# Reading an antibody interface, one substitution at a time

The target is the DUF7768 domain-containing protein from Actinobacteria bacterium ADurb.Bin444.

Target sequence: MKLIYTAGPYRAATPYDVRRNIERARDVAAALWRMGWAVVCPHANSAHLDGVVPEERFLEGDLEMLRRCDALVLIPGWHVSEGSRAEKAEAERHGIPVYVWPHDGAVLAGEVGATP

Starting antibody, heavy then light, each numbered straight along its chain: VH: QVQLQHSGGGLEQPGGSLRISCAASGFTISGSRMSWVRQAPGKGLQWVSTIYGSGDTIHYADSVRGRFTVSRDTSKNMVYLQMNSLRVEDTALYYCVKMHKNRDFWGQGTLVTVSS VL: DIQMTQSPATLSVSPGETVTLSCRASQSIRSYLAWYRHKAGQAPMILVSGASNRASGAPARFSGSGYGTEFTLTITSLQSEDFAVYYCLQYYSFTFTFGQGTKVEVK

The predicted pose of the binder on its target:
């Protein structure tokens, strides 16, 4: 079973837009689950936990989960998100493959179905 | 099983050009971090270049920037290093490397000799 | 770019001994440091990544430590395959740099 991390915007100016960011991330996660990936979606993991620890603790924990994944996928809006850029850089430093949603959807479907 | 098969090495004159290739099997190079590393006779390892999963992110060592170009063909699962304006100090055994988390895979290397 | 300096340059030891190799960075690289073993005639093998994380397939006798600018690799109970050249690699910057190597040879 291969494990994929979804990276994308979370914070926004309004609670409505934060919810929209979470929903977009969850939609991508659902598509990946249907392909046969196991999915780590930090938006779904830590939604509504803001304030339990300082924000950098969540980022550190998310990076630890990413390091244990087999791939990273970038969700639209990632390039203006500081958290998503940090996740991309960490994946690149560790040689974790980086994909872009939805452009790499076919590649991602092939990757999870491929045997060595 | 991951395998990296080299081709294209040989002898060139200073100022000449040469292209070396790395065929990957057992994984899809789409998304993957692929590197070139070289070792000159009697010298240590030297990183040359890296191409990242998107293909848009490429970095070169200062000693080769502007002279070498890394590229890939994802449909053929191939990585290439185009070496232009060759110098005697480019003489080395060139390795293609797949780096993935805390494990990497190295090809057998291909020898490039630059002499008049 | 970030310079990586290894010491000693050469180490003469007997099988079964414990050795410590050093690597110093010219600026902080946090924990983005890997160690490689390179035996003549073979491709390099990663031993440690993230300064202290033993690589998949690396023998348990290898351990790494360090943070920032100073790093060490410890090899306990040297085996015959451990007589080789060892390299550290920083991957903090995207212009990666290897140290110059430490040769471990039989006394």
């Amino acid at each position: 079973m291969k494990l994929i991390y979804t990276a994308g915007p979370y914070r926004a100016a309004t609670p409505y837009d934060v919810r929209r960011n979470i929903e977009r991330a969850r939609d991508v996660a659902a598509a990946l689950w249907r392909m046969g990936w196991a999915v780590v979606c930090p938006h779904a993991n830590s939604a509504h936990l803001d304030g339990v620890v300082p924000e950098e603790r969540f980022l550190e924990g998310d990076l630890e989960m990413l390091r244990r994944c087999d791939a990273l996928v970038l969700i639209p809006g990632w390039h203006v998100s500081e958290g998503s850029r940090a996740e991309k850089a960490e994946a690149e430093r560790h040689g974790i493959p980086v994909y872009v949603w939805p452009h790499d959807g076919a590649v991602l479907a092939g990757e999870v179905g491929a045997t060595p | 099983q991951v395998q990296l098969q080299h081709s294209g090495g040989g002898l060139e004159q200073p100022g000449g050009s040469l292209r070396i290739s790395c065929a990957a099997s057992g994984f899809t190079i789409s998304g993957s971090r692929m590197s070139w590393v070289r070792q000159a006779p009697g010298k240590g390892l030297q990183w040359v270049s890296t191409i990242y999963g998107s293909g848009d992110t490429i970095h070169y060592a200062d000693s080769v920037r502007g002279r070498f170009t890394v590229s890939r063909d994802t449909s053929k699962n191939m990585v290439y290093l185009q070496m232009n304006s060759l110098r005697v100090e480019d003489t080395a055994l060139y390795y293609c490397v797949k780096m993935h988390k805390n494990r990497d895979f190295w090809g057998q290397g291909t020898l490039v000799t630059v002499s008049s | 770019d970030i310079q990586m300096t290894q010491s000693p340059a050469t180490l003469s030891v007997s099988p079964g001994e414990t050795v410590t190799l050093s690597c110093r960075a010219s600026q902080s690289i946090r924990s983005y440091l890997a160690w490689y073993r390179h035996k003549a005639g073979q491709a390099p093998m990663i031993l440690v990544s993230g300064a202290s994380n033993r690589a998949s397939g690396a023998p348990a006798r290898f351990s790494g430590s360090g943070y920032g600018t100073e790093f060490t690799l410890t090899i306990t109970s040297l085996q015959s395959e451990d007589f080789a050249v060892y390299y550290c690699l920083q991957y903090y910057s995207f212009t990666f740099t290897f140290g110059q190597g430490t040769k471990v040879e039989v006394k």

The structures here are computed, and so is every verdict on binding, which is read from how the modelled interface scores; nothing has been measured.

## 1. Heavy M99->K

Heavy M99 sits in CDR-H3, close to the target's G95 but making very little contact with it. The substitution M99->K trades a flexible, greasy side chain for one of similar length that ends in a positive charge. What should a charge do at a spot where the old residue does so little?

It is predicted to boost binding, and by a large margin, so K99 joins the template. In the model, K99 now packs against the target's G95. Lysine may simply suit this exposed, polar edge better than methionine, but one added contact doesn't account for so large a gain.

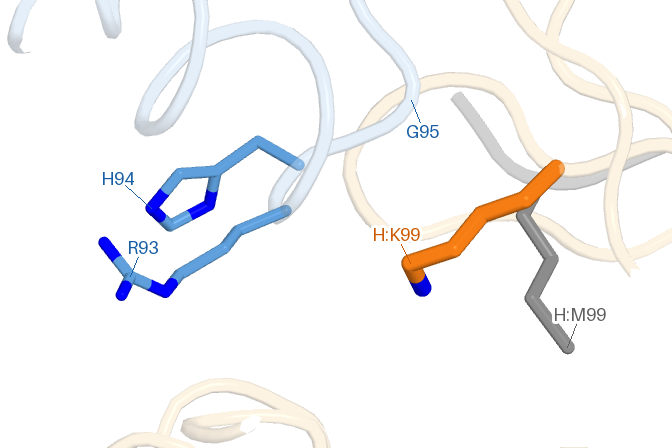
Close-up of heavy M99->K, with the old side chain in gray, the new one in orange and the target's R93, H94 and G95 in blue. Each close-up shows one of several predicted models, with close polar atoms joined by dashes; a bond that most other predictions lack is treated as absent in the text.

## 2. Light Y32->E

Light Y32, in CDR-L1, hydrogen-bonds to the target's E90 and packs against both E90 and R93. The substitution Y32->E puts a negative charge between a target acid and a target arginine. Which neighbor matters more?

Predicted binding is reduced, and the template keeps Y32. E32 still packs against R93, but both contacts with E90 are gone, probably because two negative charges repel. The effects spread to the heavy chain: R33 loses its packing on G95 and its bond to the backbone of R93, and the S30 backbone loses its bond to Y99. A new backbone bond between heavy K101 and the target's G95 doesn't make up the difference.

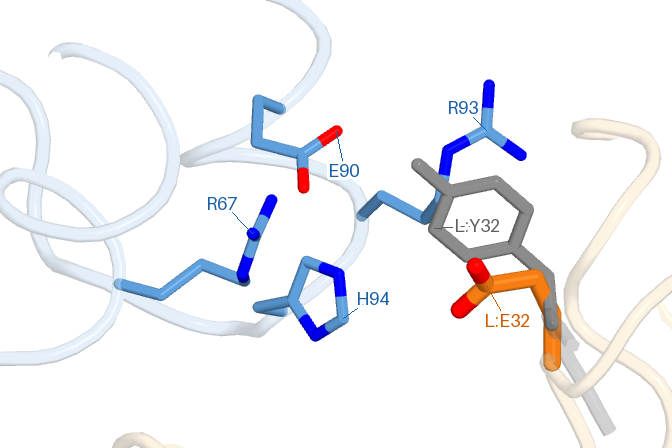
Close-up of light Y32->E with the target's R67, E90, R93 and H94.

## 3. Heavy R33->Y

Heavy R33, in CDR-H1, reaches the target with its side chain, which hydrogen-bonds to the backbone of E92 and R93 and packs on G95. The substitution R33->Y offers an aromatic ring with a hydroxyl instead. Can tyrosine do arginine's job?

The design is predicted to bind far more weakly, and R33 stays. Y33 does find surface, packing against E92 and G95, yet neither hydrogen bond to the target's backbone survives. Packing alone seems a poor substitute for arginine's long, polar reach.

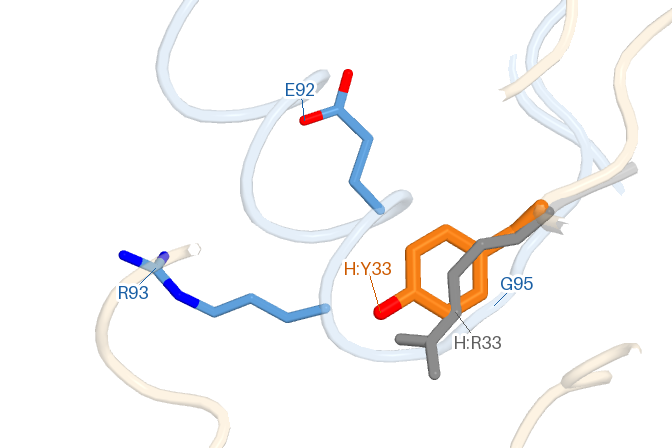
Close-up of heavy R33->Y with the target's E92, R93 and G95.

## 4. Light Y32->V

Back to light Y32, with its hydrogen bond to the target's E90 and its packing on E90 and R93. The substitution Y32->V removes the ring and the hydroxyl together, leaving a small, greasy side chain. How much of the interface rests on what is taken away?

A great deal, it seems: this is predicted to diminish binding sharply, and the template is unchanged. The model can't place V32 with any confidence, so its contacts can't be read. Valine has no group that could restore the bond to E90, which may be part of the cause.

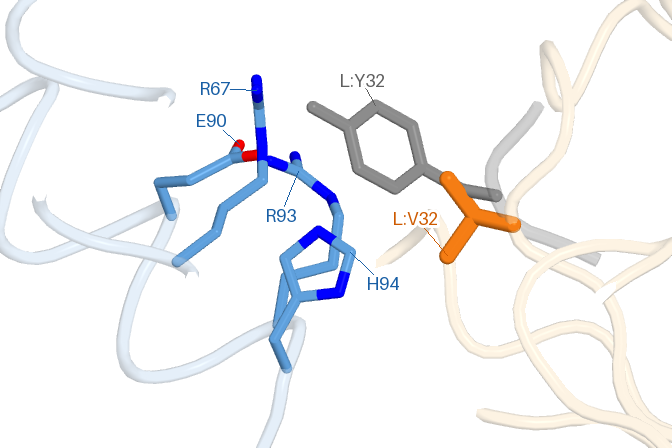
Close-up of light Y32->V with the target's R67, E90, R93 and H94.

## 5. Heavy H100->F

Heavy H100 is in CDR-H3, next to K99, and packs on the target's P97. The substitution H100->F keeps a ring but makes it larger and fully nonpolar. Does a proline surface prefer that?

Predicted binding is much improved, and F100 enters the template. The phenylalanine still packs on P97 and now also covers the target's D70 and P116. A nonpolar ring lying against two prolines is a plausible source of the gain.

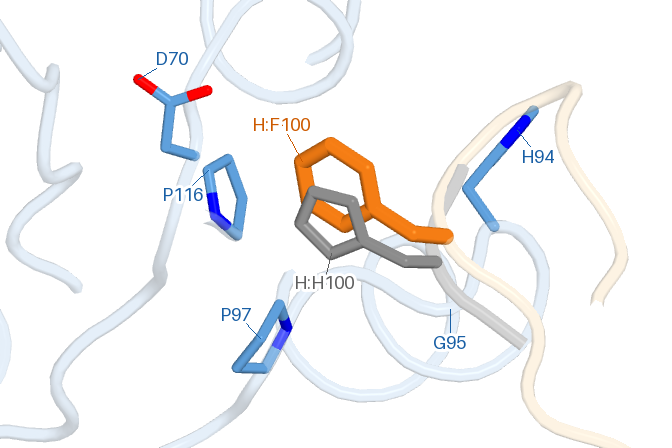
Close-up of heavy H100->F with the target's D70, H94, G95, P97 and P116.

## 6. Light Y92->L

Light Y92, in CDR-L3, holds the target's R93 through a hydrogen bond made by its own backbone, not its side chain. The substitution Y92->L swaps an aromatic side chain for a smaller aliphatic one. Should the interface notice?

Predicted binding is unchanged, and the template keeps Y92. L92 makes the same backbone bond to R93, which is the likely reason so little happens. The one listed loss is elsewhere, where heavy T28 no longer packs on the target's E111.

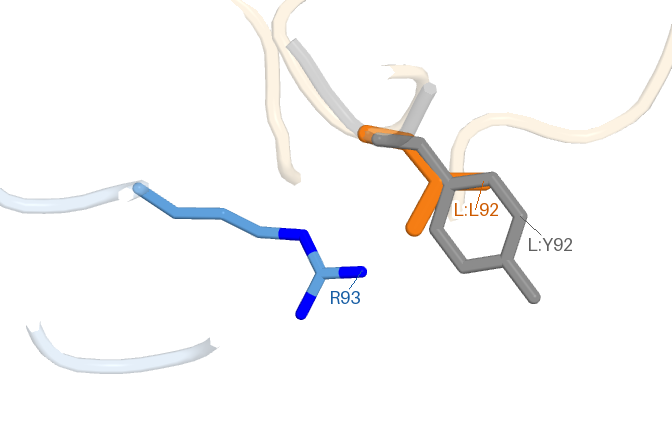
Close-up of light Y92->L with the target's R93.

## 7. Heavy G31->L

Heavy G31, in CDR-H1, pairs backbone to backbone with the target's V98. The substitution G31->L adds a bulky, greasy side chain where there was none. Is that extra surface to bind with, or an obstacle?

This design is predicted to bind less well, so G31 stays. L31 packs on the target's Y99, but the backbone bond to V98 disappears. Nearby, S30 loses its backbone bond to Y99, and T28 loses both its hydrogen bond to E111 and its packing there. The added bulk probably keeps the loop from lying as close as glycine allows.

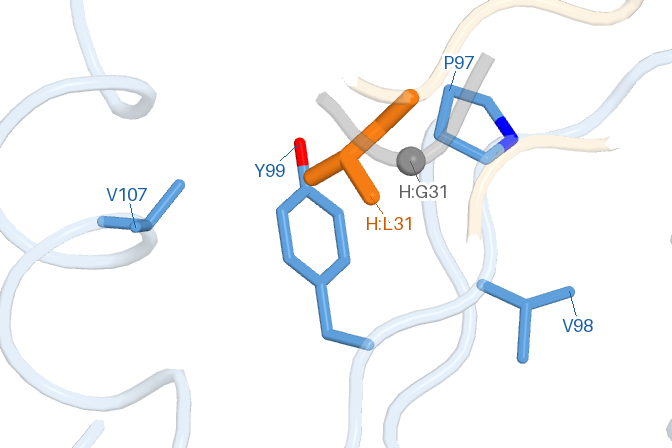
Close-up of heavy G31->L with the target's P97, V98, Y99 and V107.

## 8. Light Y32->F

Light Y32 again, still bonded to the target's E90 and packed on E90 and R93. The substitution Y32->F keeps the ring and removes only the hydroxyl. What is that one group worth?

Enough to matter: predicted binding is reduced, and the tyrosine remains in the template. F32 packs on R93 but loses its contacts with E90. Heavy K99 also stops packing on H94, and light F94 on A89 and E92. Since the ring is still there, the missing hydroxyl is the natural suspect.

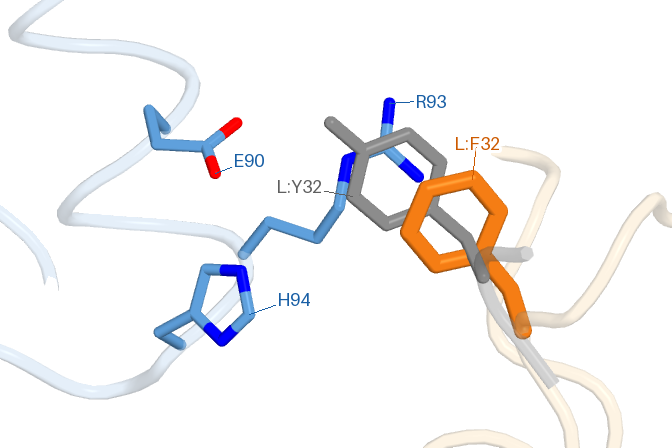
Close-up of light Y32->F with the target's E90, R93 and H94.

## 9. Heavy Y52->K

Heavy Y52, in CDR-H2, packs on the target's E92. The substitution Y52->K brings a positive charge toward that acid. Does opposite charge win out over an aromatic ring?

The prediction is a large loss of binding, and Y52 stays. K52 makes no steady contact with the target, and the whole pose shifts. T28 stops packing on E111, S30 loses its backbone bond to Y99, and T57 its hydrogen bond to K88. The contacts show a disturbed interface but not why lysine should disturb it.

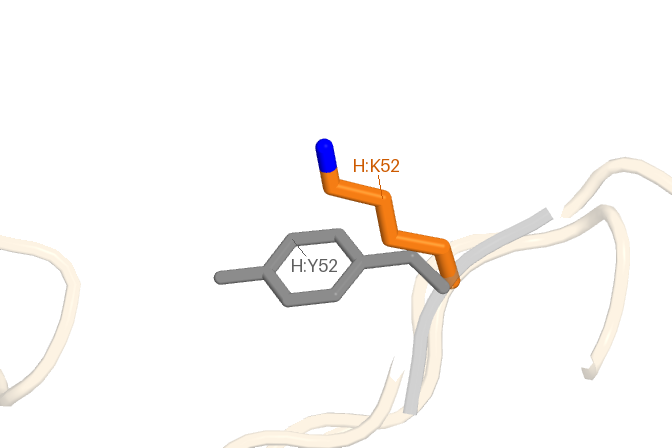
Close-up of heavy Y52->K, with the old binder laid onto the new pose and no target residue close enough to be drawn.

## 10. Heavy T28->R

Heavy T28, in CDR-H1, both hydrogen-bonds to and packs on the target's E111. The substitution T28->R places a long, positive side chain beside that acid. Is this the easy win that charge would suggest?

Predicted binding is unchanged, and T28 remains in the template. R28 still packs on E111, but the hydrogen bond is lost and no salt bridge appears in the model. Any benefit from the charge may merely offset the missing bond.

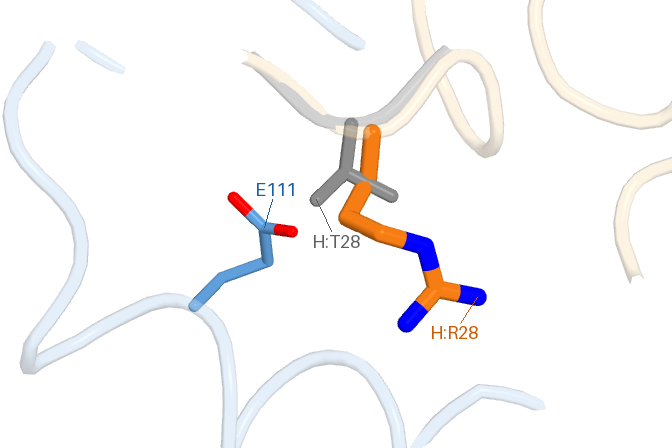
Close-up of heavy T28->R with the target's E111.

## 11. Heavy S30->Y with heavy G55->E

Two substitutions arrive together. Heavy S30, in CDR-H1, gives a backbone hydrogen bond to the target's Y99, while heavy G55, in CDR-H2, has no steady contact. S30->Y adds a large aromatic side chain, and G55->E adds an acidic one. What might the pair reach that serine and glycine can't?

Together they are predicted to boost binding, and both enter the template. Y30 packs on the target's Y99, D104 and V107 and hydrogen-bonds to D104, while E55 packs on V100. Heavy Y52 gains packing on A91 and a side-chain bond to the backbone of E92. Heavy R33 now packs on E92 but gives up its bond to the backbone of R93, and T28 loses its packing on E111. The new contacts around Y30 plausibly help, but the two substitutions are never separated, so neither can take the credit.

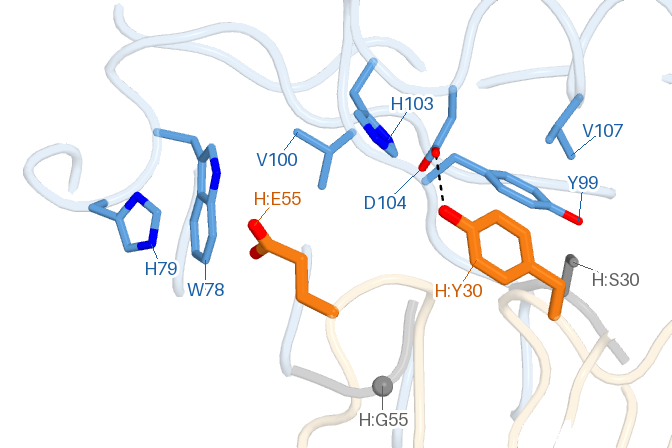
Close-up of heavy S30->Y and G55->E with the target's W78, H79, Y99, V100, H103, D104 and V107.

## 12. Heavy Y52->N

In the current template, heavy Y52 is busier than before. It packs on the target's A91, E92, I96 and V98, and its side chain bonds to the backbone of E92 and I96. The substitution Y52->N leaves a short polar group. With so many contacts at stake, how far does predicted binding move?

It holds level, and the template keeps Y52. N52 packs on E92 and hydrogen-bonds to it, but the other contacts go, along with R33's packing on E92 and H59's hydrogen bond to it. The direct bond to E92 may compensate in part, though the contact list alone would suggest a loss.

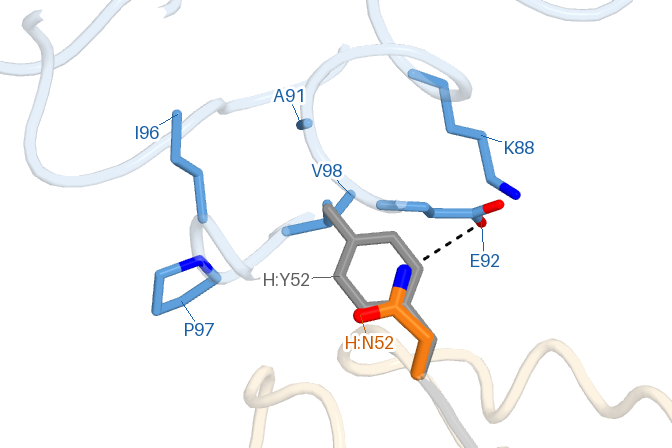
Close-up of heavy Y52->N with the target's K88, A91, E92, I96, P97 and V98.

## 13. Heavy S32->I

Heavy S32, in CDR-H1, only grazes the target's P97. The substitution S32->I supplies a greasy side chain next to a greasy proline. Is more nonpolar contact worth having here?

Predicted binding is unchanged, and S32 stays. I32 does pack on P97, as its chemistry suggests, but heavy T28 loses its hydrogen bond to the target's E111. One change may cancel the other.

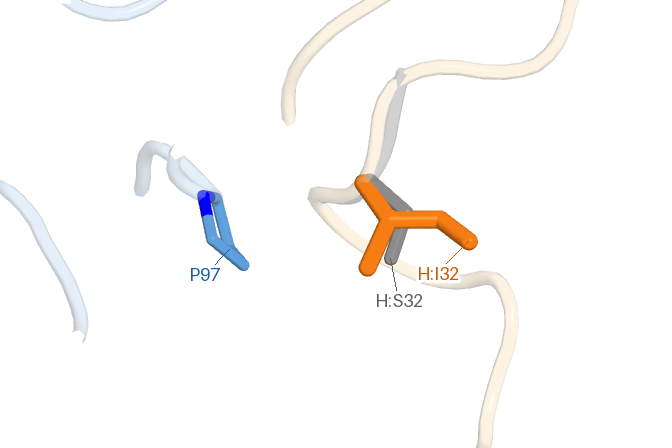
Close-up of heavy S32->I with the target's P97.

## 14. Heavy S54->R

Heavy S54, in CDR-H2, does a lot for a small residue: it pairs backbone to backbone with the target's V98, packs on Y99 and hydrogen-bonds to D104. The substitution S54->R could turn that last contact into a salt bridge. Would it pay?

The salt bridge forms in the model, along with a hydrogen bond to H103 and packing on H103 and V100, yet the design is predicted to bind far more weakly. The template keeps S54. The backbone pairing with V98 and the packing on Y99 are lost, perhaps because arginine is too large to sit so close. Heavy R33 regains its bond to the backbone of R93 and K101 packs on R68, but T28 loses its bond to E111, R33 its packing on E92, and Y52 its packing on A91.

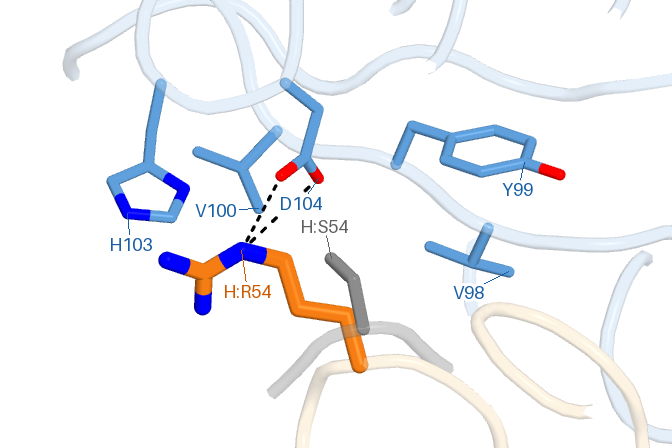
Close-up of heavy S54->R with the target's V98, Y99, V100, H103 and D104.

## 15. Heavy S54->F

The same serine, with the same contacts to the target's V98, Y99 and D104, now meets a nonpolar ring in S54->F. If charge is taken out of the question, does size still count?

Predicted binding is again greatly reduced, and S54 stays. F54 packs broadly, on the target's L74, W78, K88, V98 and V100, but both of serine's hydrogen bonds are gone. T28, R33 and Y52 lose the same contacts as in the arginine design. Two very different large side chains fare badly here, which points to bulk as the shared problem.

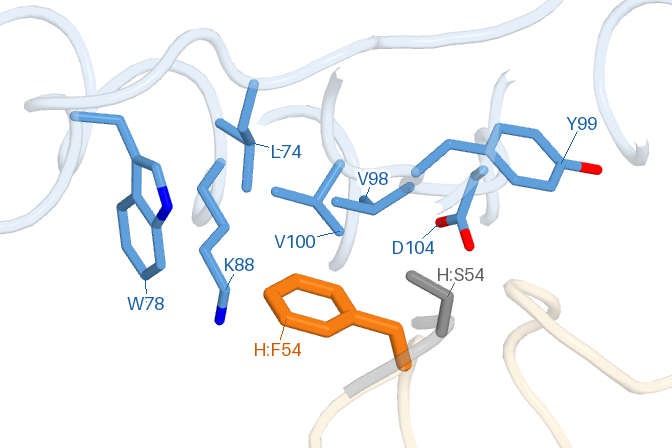
Close-up of heavy S54->F with the target's L74, W78, K88, V98, Y99, V100 and D104.

## 16. Light F94->D

Light F94, in CDR-L3, packs on the target's A89, E92 and R93. The substitution F94->D replaces a broad ring with a short acid. Could attraction to R93 make up for the lost surface?

The model suggests not: predicted binding is reduced, and F94 remains. D94 has no steady contact with the target, presumably because it is too small and polar to pack as phenylalanine does. Heavy Y52 also loses its packing on A91 and its bonds to the backbone of E92 and I96.

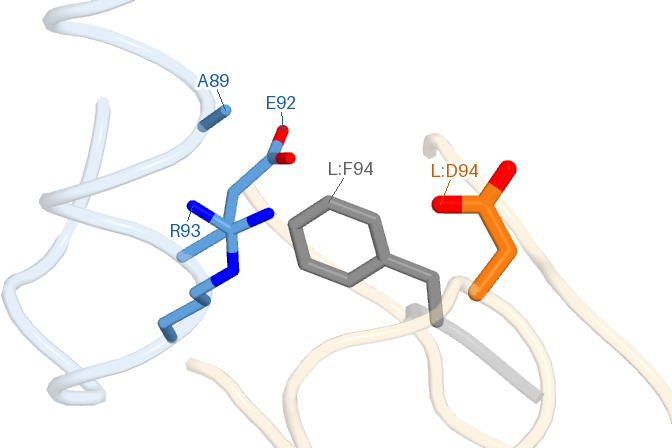
Close-up of light F94->D with the target's A89, E92 and R93.

## 17. Heavy T50->R with light Y32->W

Another pair. Heavy T50, in CDR-H2, scarcely meets the target's E92, while light Y32 bonds to E90 and packs on E90 and R93. T50->R adds a long positive side chain, and Y32->W a larger ring without tyrosine's hydroxyl. Do the two find a place together?

They are predicted to diminish binding strongly, and neither is kept. The model places neither new side chain with confidence, so no contact can explain the result, and the blame can't be divided between them.

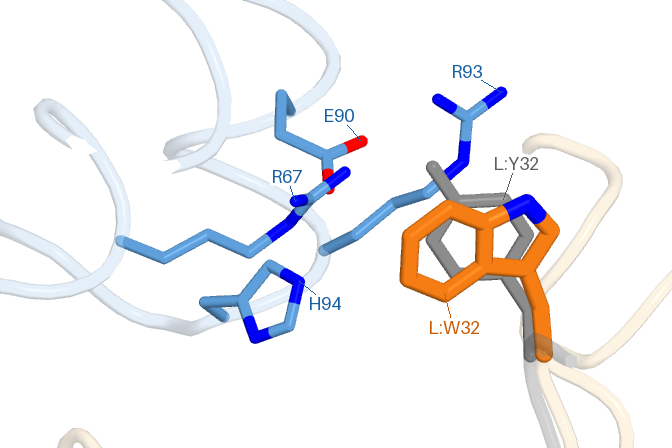
Close-up of light Y32->W, with the variant laid onto the earlier design's pose and the target's R67, E90, R93 and H94 drawn.

## 18. Heavy R33->N

Heavy R33 now hydrogen-bonds to the backbone of the target's E92 and packs on E92 and G95. The substitution R33->N keeps a polar side chain but makes it much shorter. Is polarity enough without length?

Predicted binding is reduced, so R33 stays in the template. N33 has only a faint contact with G95 and no longer bonds to E92, most likely because it can't reach. Heavy Y52 loses its packing on A91 and its bonds to the backbone of E92 and I96 as well.

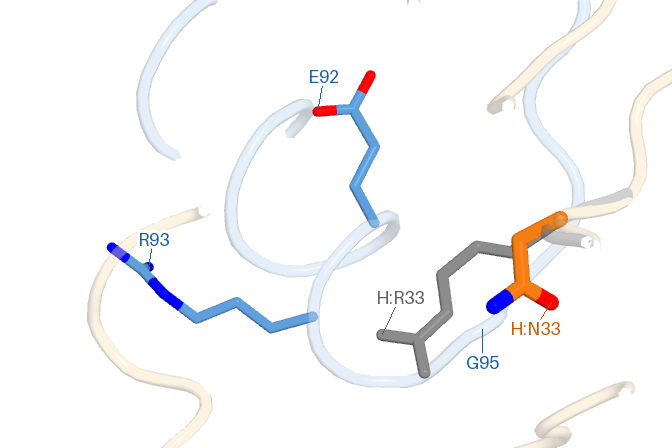
Close-up of heavy R33->N with the target's E92, R93 and G95.

## What this target wants from a binder

The best design overall is the template as it now stands, carrying M99->K, H100->F, S30->Y and G55->E, all in the heavy chain. It is predicted to bind far better than the starting antibody.

Final design: VH: QVQLQHSGGGLEQPGGSLRISCAASGFTIYGSRMSWVRQAPGKGLQWVSTIYGSEDTIHYADSVRGRFTVSRDTSKNMVYLQMNSLRVEDTALYYCVKKFKNRDFWGQGTLVTVSS VL: DIQMTQSPATLSVSPGETVTLSCRASQSIRSYLAWYRHKAGQAPMILVSGASNRASGAPARFSGSGYGTEFTLTITSLQSEDFAVYYCLQYYSFTFTFGQGTKVEVK

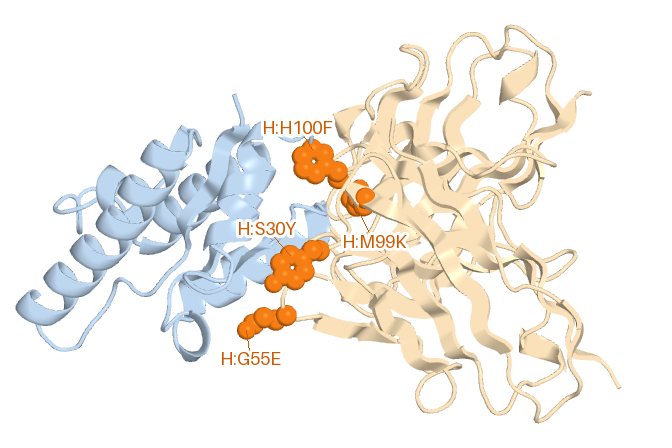
The whole final complex, with the target in pale blue, the binder in pale orange and the side chains that differ from the start as orange spheres.

The predictions favor a long, polar arginine at heavy 33, where tyrosine and asparagine both lose its bonds to the target's backbone. They favor tyrosine at light 32: every replacement tried there does worse, though tryptophan was tried only alongside another substitution. Removing the hydroxyl alone is enough to cost predicted binding.

Heavy 31 and 54 seem to want small residues that let the backbone pair with the target's V98. Leucine at 31, and arginine or phenylalanine at 54, make new contacts and still lose. In CDR-H3, the predictions favor a nonpolar ring at heavy 100, against P97 and P116, and lysine at heavy 99. Light 94 does better with a ring that packs than with a short acid. Tyrosine at heavy 30 and glutamate at heavy 55 are favored as a pair, their separate worth unknown.

Other positions are more forgiving. Light 92 accepts leucine because its backbone does the work, and heavy 28 and 32 tolerate the one change tried at each. Heavy 52 accepts asparagine but not lysine. What the predictions advise against is trading an established hydrogen bond for bulk or charge: a new salt bridge or a wider patch of packing doesn't reliably repay the loss.